# Side-chain changes in a minibinder against a cupin domain-containing protein

The target is a cupin domain-containing protein from Pseudomonadota.

Target sequence: MSNLIHFKRDELSFQPYSGQPPERASICRLIGPDASSSMGAGLACFDGCSIEWTVLYDELIVVLEGHFRLRVGERVIEATPGDVIWVPERTPLAYEGDQARVFYALYSVDWQARNA

Starting binder sequence: GFFVKVRKNEDGNLVVAGVFKDDDGEPNAFQLTPEVLAGVSKKDLKKIRKLVKKLIKLLAKEQTKKNRKKVEKVLRKILKIAKKYPAIMNVPQ

Predicted complex (target, then binder):
């Protein structure tokens, strides 16, 4: 049975990810498979990095702070707070930013199992 | 099953993304990028490079049941090394 969760800003814990120093990239995973059977969600920070990935889920990104860049092939999408980006699954990309903080939601939270 | 994609980034370096089950049957996602590999020991890096070269050759073949089993064997070896390095296993999202 899923429970309602309030994630208070002053109680969030970010961890480094993708082989980057924590000041260049960090993530706070909020909703994972232990809490959801459908969506996943979290926060991520990017500052002076370029993180290569291919999303294996549909992803919705909301820019909260700073300057976010999404590199998709030859395109570079520049985004600022309030901007929203839809990223369909199987999109090869790079996450970049300058003091950027984003909220992301994704479907499906069990994407690893679906692709194994 | 598995997911694996090998591509070159803007600098011409190989980038590998994969999802595969470990020996306990649990799905694991991993990534091999220059940034992530910077923290890997010289010995393990040589092993990973050999395995990725083999992976590329196998992925270029028709993906028959037999050839997919060969891919799985290579992915299993990669995953065993990858689990030693949190940066490899801490994929985006």
């Amino acid at each position: 049975m899923s429970n309602l969760i309030h994630f208070k800003r002053d109680e969030l814990s970010f961890q480094p990810y993708s082989g980057q120093p924590p000041e260049r990239a960090s993530i706070c995973r909020l909703i994972g498979p232990d809490a959801s059977s459908s969506m996943g969600a979290g926060l991520a920070c990017f500052d002076g990095c370029s993180i290569e990935w291919t999303v294996l889920y549909d992803e919705l990104i909301v820019v909260l702070e700073g300057h976010f860049r999404l590199r998709v092939g030859e395109r570079v999408i520049e985004a600022t707070p309030g901007d929203v980006i839809w990223v369909p699954e199987r999109t090869p990309l790079a996450y970049e930013g300058d003091q950027a903080r984003v909220f992301y939601a994704l479907y499906s939270v069990d994407w690893q199992a679906r692709n194994a | 099953g598995f997911f694996v994609k090998v591509r070159k980034n803007e600098d011409g370096n190989l980038v590998v993304a994969g999802v595969f089950k470990d020996d306990d049957g649990e799905p694991n996602a991993f990534q091999l990028t220059p940034e992530v590999l910077a923290g890997v020991s010289k010995k393990d890096l040589k092993k990973i490079r050999k395995l990725v070269k083999k992976l590329i050759k196998l992925l270029a073949k028709e993906q028959t049941k037999k050839n997919r089993k060969k891919v799985e064997k290579v992915l299993r070896k990669i995953l065993k090394i990858a689990k030693k390095y949190p940066a490899i296993m801490n994929v985006p999202q």

All structures and outcomes here are computed predictions, and none has been measured in the laboratory.

## Trial 1: G1W

Gly1, in the binder's opening loop, only grazes target Ala116. How does changing it to tryptophan affect the thermodynamic favourability of binding?

Prediction: It goes down sharply, and the starting design remains the baseline. The variant cannot be placed reliably on the target, so its contacts are unknown. A bulky indole may be hard to fit beside the end of the target chain.

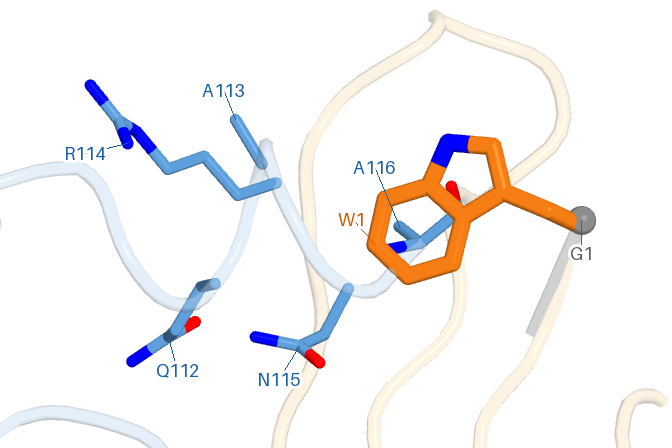
G1W laid onto the earlier design's pose near target Gln112 to Ala116, with the old side chain gray, the new one orange and target residues blue. Dashes in these pictures mark polar contacts in a single prediction; the text counts only contacts that most of the models share.

## Trial 2: F20V

Phe20, in the binder's second strand, has no consistent contact with the target. What does a change to valine do to binding?

Prediction: It enhances binding, and F20V joins the baseline. Val20 only brushes target Ala116, too little to explain the gain. Valine favours strand geometry, so it may steady its binder neighbours Val19 and Lys21, which both rest on the target.

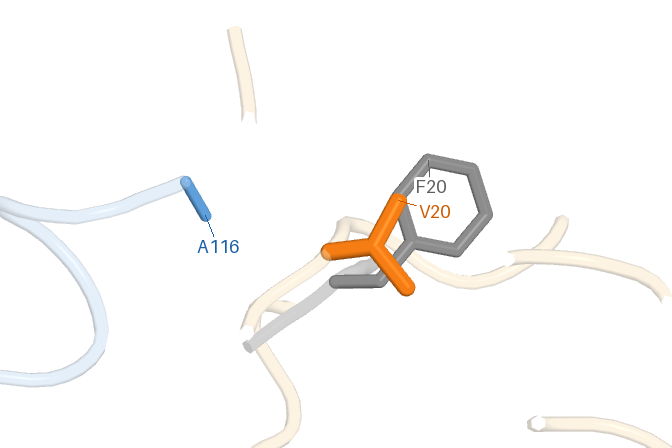
F20V beside target Ala116.

## Trial 3: K21W

Lys21, also in the binder's second strand, lies against target Ala116. If it became tryptophan, would the binder lose grip on the target?

Prediction: Yes, its grip would loosen greatly, so Lys21 stays. No dependable bound arrangement emerges. Possibly a slender, flexible lysine fits by the target's terminus where a rigid ring system cannot.

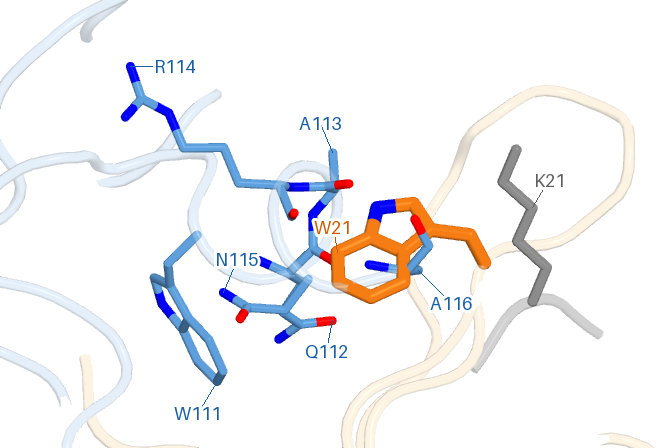
K21W laid onto the earlier design's pose, with target Trp111 to Ala116.

## Trial 4: G1W with F20V in place

Binder Gly1 still makes only glancing contact with target Ala116. With tryptophan there, where does the variant stand relative to the baseline in binding the target?

Prediction: Far behind, and Gly1 is kept. Again the binding geometry is uncertain. The same outcome with either Phe20 or Val20 suggests that this end of the binder needs glycine's small size or flexibility, though tryptophan alone cannot show which.

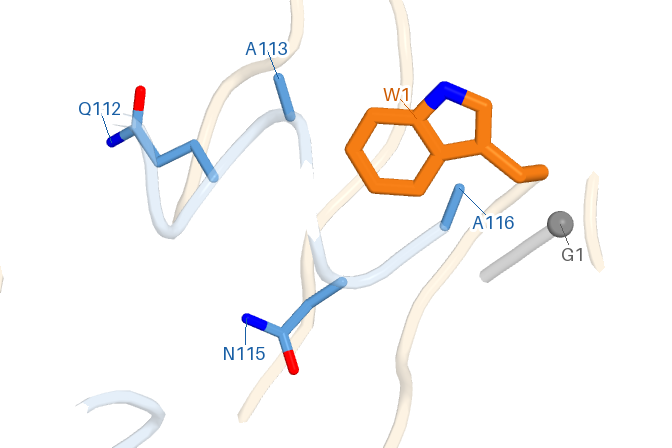
G1W near target Gln112, Ala113, Asn115 and Ala116.

## Trial 5: V19L

Val19, in the binder's second strand, nestles against target Gln112, Asn115 and Ala116. Is leucine here likely to make the binder stickier?

Prediction: No, likely less sticky, so Val19 remains. Leu19 touches the same residues, but binder Phe3 loses its backbone-to-backbone hydrogen bond with target Asn115, and binder Val91 comes away from target Trp111. The longer side chain may act as a wedge, holding the backbones too far apart to bond.

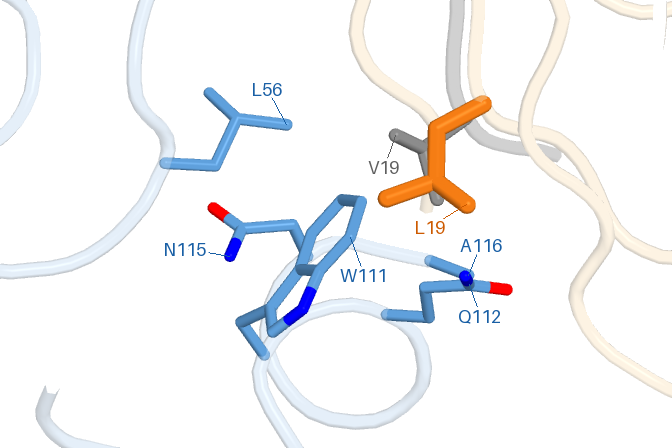
V19L among target Leu56, Trp111, Gln112, Asn115 and Ala116.

## Trial 6: Q31G

Gln31, in the binder's third strand, hydrogen-bonds to the backbone of target Glu52 and leans on target Trp53. What happens to the favourability of binding when it becomes glycine?

Prediction: It falls steeply, and Gln31 is retained. The variant has no trustworthy position on the target. Glycine has no side chain to supply either interaction and also tends to destabilize strands, so both effects may contribute.

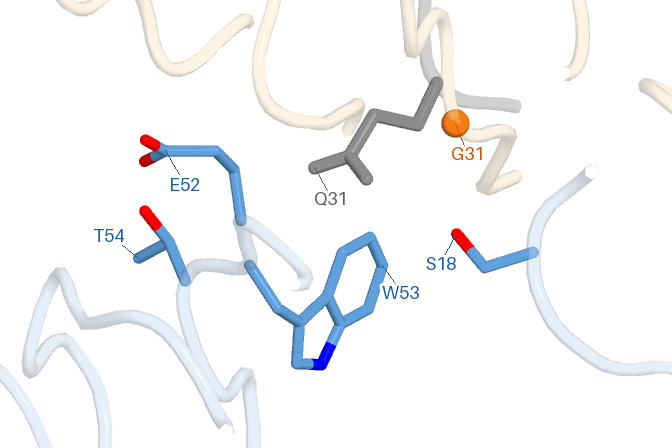
Q31G laid onto the earlier design's pose, with target Ser18, Glu52, Trp53 and Thr54.

## Trial 7: R7K

Arg7, in the binder's first strand, forms a salt bridge with target Glu52 and hydrogen-bonds to the backbone of target Trp53 and Leu93. What effect does lysine here have on binding?

Prediction: It strengthens binding, and R7K is carried forward. Lys7 keeps the salt bridge and gives up the bonds to the backbone, while binder Lys5 gains a hydrogen bond to target Thr54. The positive charge seems to be what matters, and lysine's smaller tip may let neighbouring side chains settle more comfortably.

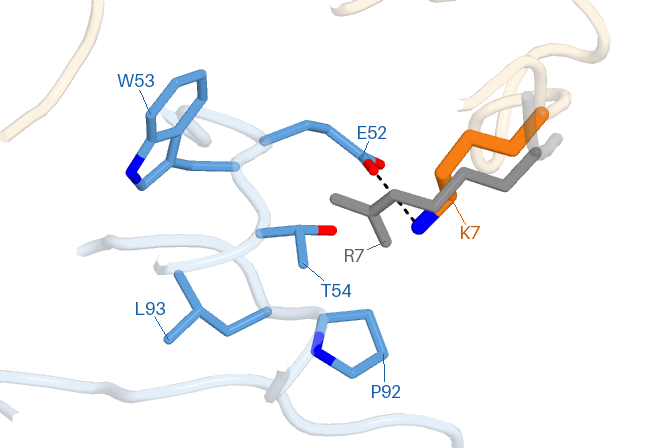
R7K with target Glu52, Trp53, Thr54, Pro92 and Leu93.

## Trial 8: P92V

The binder's Pro92, in its tail loop, sits against target Tyr17, Ile51 and Trp53, and its backbone hydrogen-bonds to Trp53. Would a variant with valine here lose grip?

Prediction: Yes, its hold would slacken, so the change is dropped. Val92 trades those contacts for packing against target Trp111 and a backbone hydrogen bond to target Arg29. The backbone of binder Ala29 gains a bond to target Gln112, while binder Lys5 loses its bond to target Thr54. Without proline's ring to restrain it, the tail probably slips from its seat.

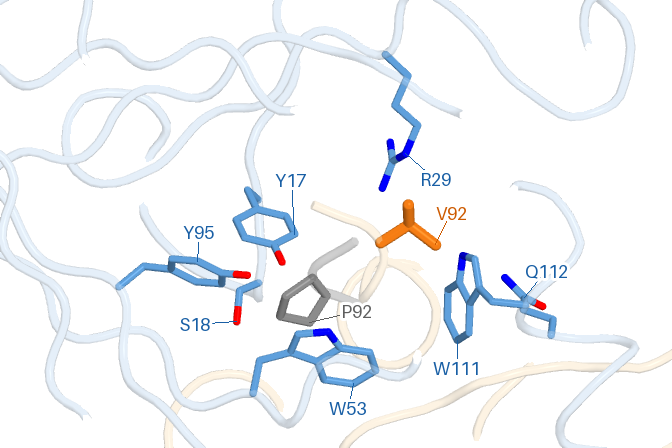
P92V with target Tyr17, Arg29, Trp53 and Trp111.

## Trial 9: P92I

The same binder proline, seated on target Tyr17, Ile51 and Trp53, now becomes isoleucine. How does this variant's binding compare with the baseline's?

Prediction: It falls behind, and proline stays. Ile92 touches target Tyr17 and Tyr95, and its backbone hydrogen-bonds to target Tyr17 and Tyr57. Binder Ala29 again bonds to target Gln112. Both branched replacements leave target Ile51 and Trp53, which suggests that proline's shape matters more than hydrophobicity alone.

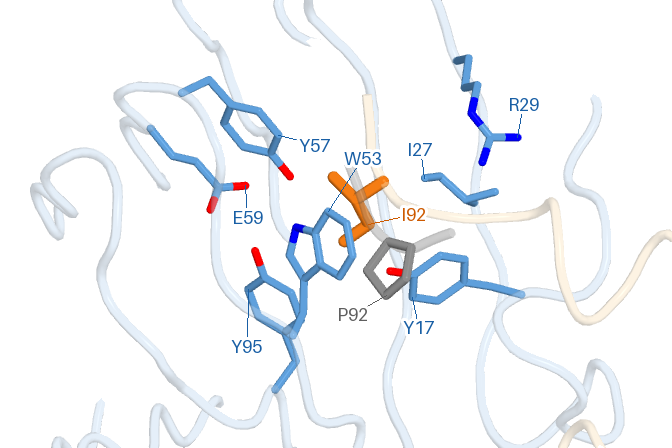
P92I with target Tyr17, Trp53, Tyr57 and Tyr95.

## Trial 10: V91W

Val91, in the binder's tail, touches target Trp53 and Trp111, and its backbone hydrogen-bonds to target Arg29. Is tryptophan likely to make the binder cling more tightly?

Prediction: No, likely less tightly, so Val91 is kept. Trp91 has the same partners and binder Ala29 gains its bond to target Gln112, but binder Pro92 loses its contact with target Ile51 and its hydrogen bond to target Trp53. The larger ring apparently disturbs its neighbour without finding any new partner.

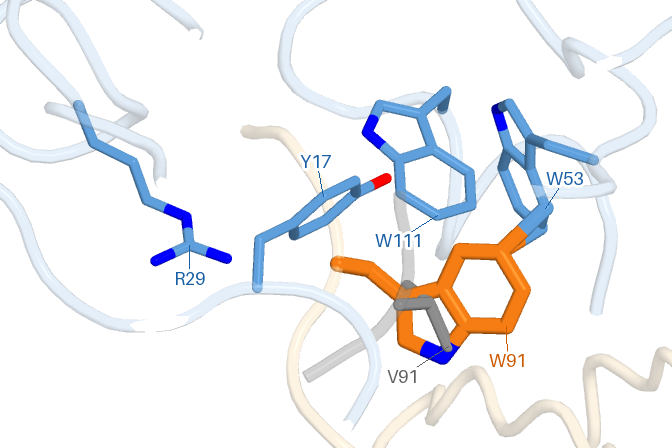
V91W amid target Tyr17, Arg29, Trp53 and Trp111.

## Trial 11: V36D

Val36, in the binder's first helix, skims target Ser18 and Gly19. How does the favourability of binding respond to aspartate here?

Prediction: It goes down, leaving the baseline as it is. Asp36 touches the same residues just as lightly, and binder Pro92 loses contact with target Ile51. The local contacts do not explain the result. One possibility is that the new charge is partly shielded from water with no partner to compensate.

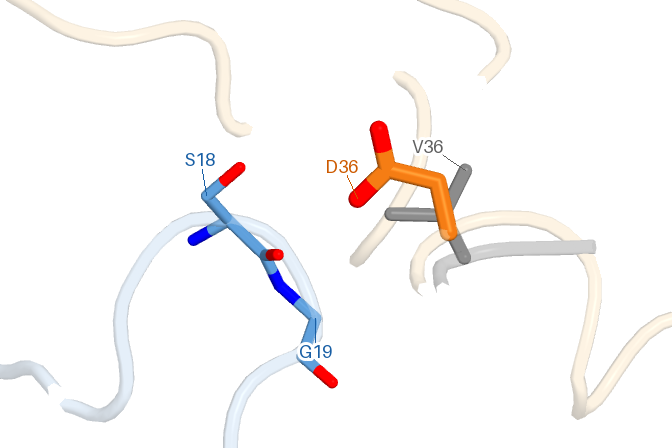
V36D next to target Ser18 and Gly19.

## Trial 12: Q93V

Gln93, the binder's last residue, rests on target Arg29, Tyr57 and Trp111, with a backbone hydrogen bond to target Tyr104. What does replacing it with valine do to binding?

Prediction: It impairs binding, and Gln93 remains. Val93 lies instead against target Gly40, Leu106 and Val109. Binder Ala29, Val36 and Pro92 gain contacts with target Gln112, Ser18 and Tyr57, respectively. However, binder Val91 leaves target Trp53, and binder Pro92 leaves target Tyr17 and Ile51. Reaching the new hydrophobic patch may pull the tail out of place.

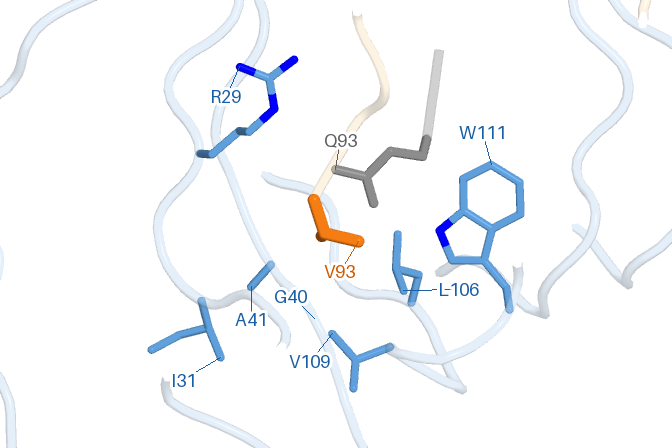
Q93V, with the old binder laid onto the new pose, near target Arg29, Gly40, Leu106, Val109 and Trp111.

## Trial 13: P27Y

Pro27, in the binder's third strand, lies against Gln112 and Ala113 of a target helix. With tyrosine in its place, would the binder lose grip?

Prediction: Yes, its grip would be much looser, so Pro27 stays. The modelled complex is too uncertain to assign contacts. Tyrosine may be too large for so close an approach to the helix, and it also removes proline's restraint on the backbone.

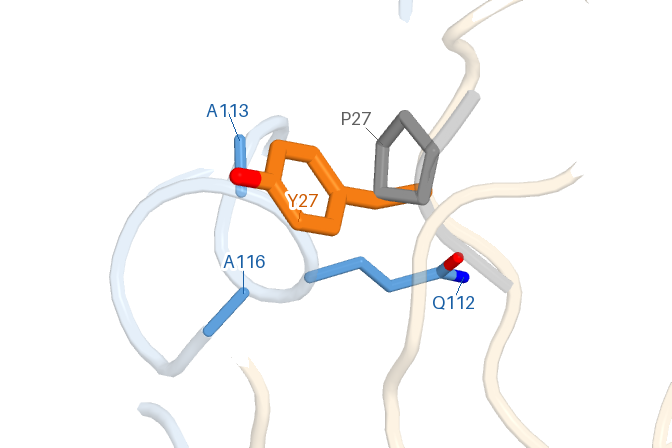
P27Y beside target Gln112, Ala113 and Ala116.

## Trial 14: A29Y

Ala29, further along that binder strand, touches target Trp111 and Gln112. Where does a tyrosine variant stand against the baseline in binding?

Prediction: Far behind, so Ala29 is retained. Tyr29 keeps those partners, reaches target Trp53 and Leu56, and bonds through its backbone to target Gln112. Binder Val36 also settles on target Ser18. Yet binder Pro92 loses its contact with target Ile51 and its hydrogen bond to target Trp53. These losses hardly account for so large a drop, and the extra contacts may reflect crowding in a space suited to a methyl group.

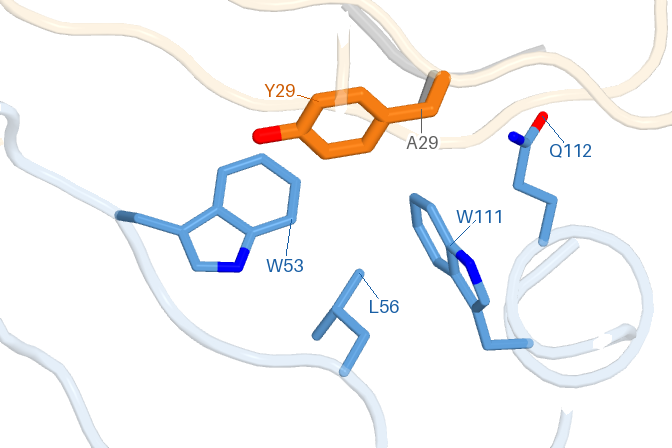
A29Y among target Trp53, Leu56, Trp111 and Gln112.

## Trial 15: A17Q

Ala17, in the binder's second strand, is in faint contact with target Trp53. Is glutamine here likely to make the binder stickier?

Prediction: Yes, likely much stickier, and A17Q enters the baseline. Gln17 lies along target Trp53 and Thr54 and hydrogen-bonds to the Thr54 backbone. It probably fills a gap that alanine cannot span, with an amide suited to the exposed backbone of the target strand.

Elsewhere, binder Lys5 swaps its bond to target Thr54 for contact with the target's Pro92, binder Lys7 closes against target Glu52, and the backbone of binder Gln93 bonds to target Arg29. The predicted gain comes even though binder Val91 leaves target Trp111 and binder Pro92 loses its hydrogen bond to target Trp53.

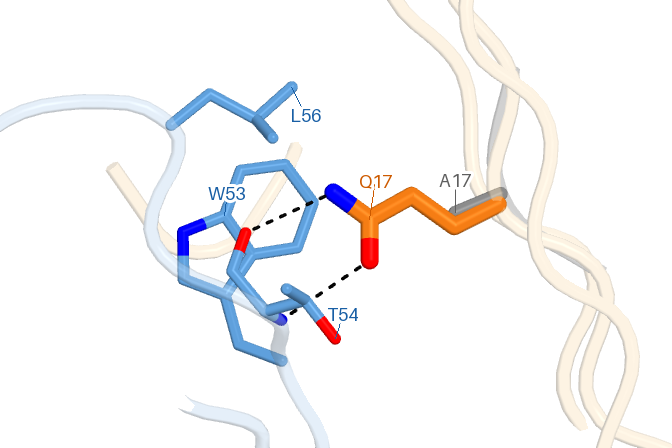
A17Q with target Trp53, Thr54 and Leu56.

## Trial 16: V19L with R7K and A17Q in place

Binder Val19 still sits against target Gln112, Asn115 and Ala116. How does leucine affect the favourability of binding in this setting?

Prediction: It goes down again, and valine is kept. Leu19 holds the same partners, but binder Phe3 once more loses its backbone bond with target Asn115. Binder Lys7 and Asn90 also lose their packing against target Glu52 and Tyr17, respectively. The repeated loss at Phe3 supports the idea that leucine is too long for this site.

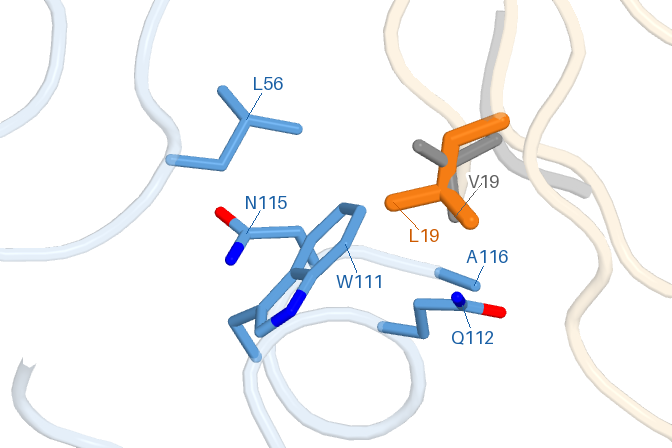
V19L with target Leu56, Trp111, Gln112, Asn115 and Ala116.

## Trial 17: N90H

Asn90, in the binder's tail, hydrogen-bonds to target Arg29 and to the backbone of target Pro16. It also rests on target Tyr17 and pairs backbone to backbone with target Ser18. What does histidine here do to binding?

Prediction: It weakens binding, so Asn90 stays. His90 retains only the bond to Pro16. Binder Lys5 shifts from the target's Pro92 back to Thr54, and binder Ala29 and Val91 gain contacts with target Gln112 and Trp111. Meanwhile, binder Pro92 leaves target Ile51 and binder Gln93 loses its bond to target Arg29. The imidazole ring probably cannot reproduce the geometry of asparagine's compact amide.

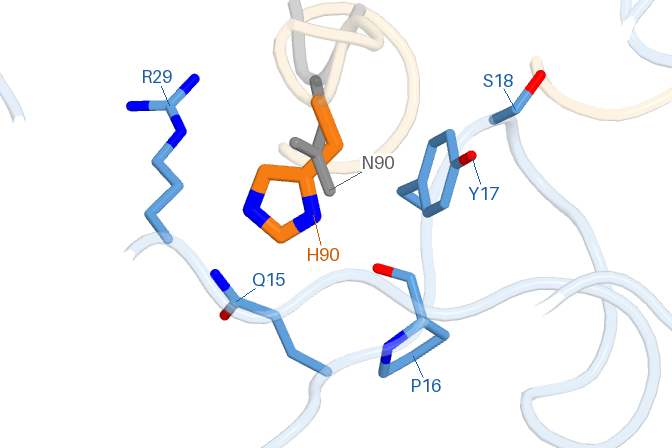
N90H near target Pro16, Tyr17, Ser18 and Arg29.

## Which design ranks highest?

The best design carries F20V, R7K and A17Q. It is predicted to bind far better than the starting design, and its interface is modelled with confidence.

Final binder sequence: GFFVKVKKNEDGNLVVQGVVKDDDGEPNAFQLTPEVLAGVSKKDLKKIRKLVKKLIKLLAKEQTKKNRKKVEKVLRKILKIAKKYPAIMNVPQ

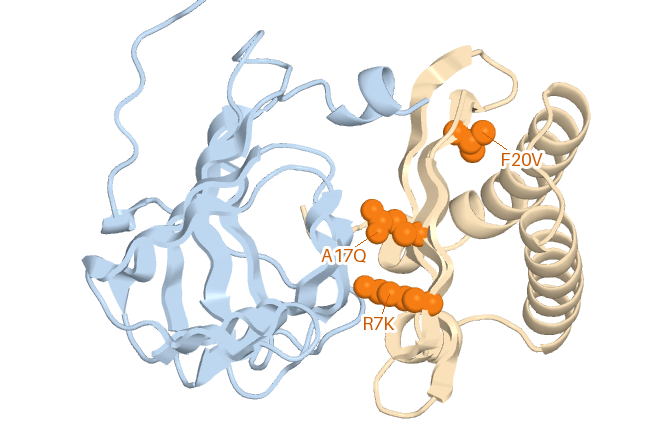
The whole final complex, with the target pale blue, the binder pale orange and the side chains changed by R7K, A17Q and F20V as orange spheres.

## What does this target want from a binder?

Along the target strand from Glu52 to Thr54, the predictions favor long polar side chains. Binder Gln17 and Gln31 each combine packing against target Trp53 with a hydrogen bond to the target's backbone. Opposite target Glu52, lysine is preferred to arginine at binder position 7.

Against target Trp111 to Ala116, they favor compact residues: binder Val19, Pro27 and Ala29, with the backbone bond from binder Phe3 to target Asn115 intact. Valine is also preferred to phenylalanine at binder position 20, despite making little contact.

In the binder's tail, they favor Asn90 for its hydrogen bonds, Val91 and Pro92 for their fit around target Trp53, and glutamine over valine at position 93.

The changes to avoid are large aromatics at binder positions 1, 21, 27, 29 and 91, leucine at 19, glycine at 31 and aspartate at 36. Added size is predicted to help at position 17, where there seems to be a gap to fill, but extra contacts alone are no sign of a better design.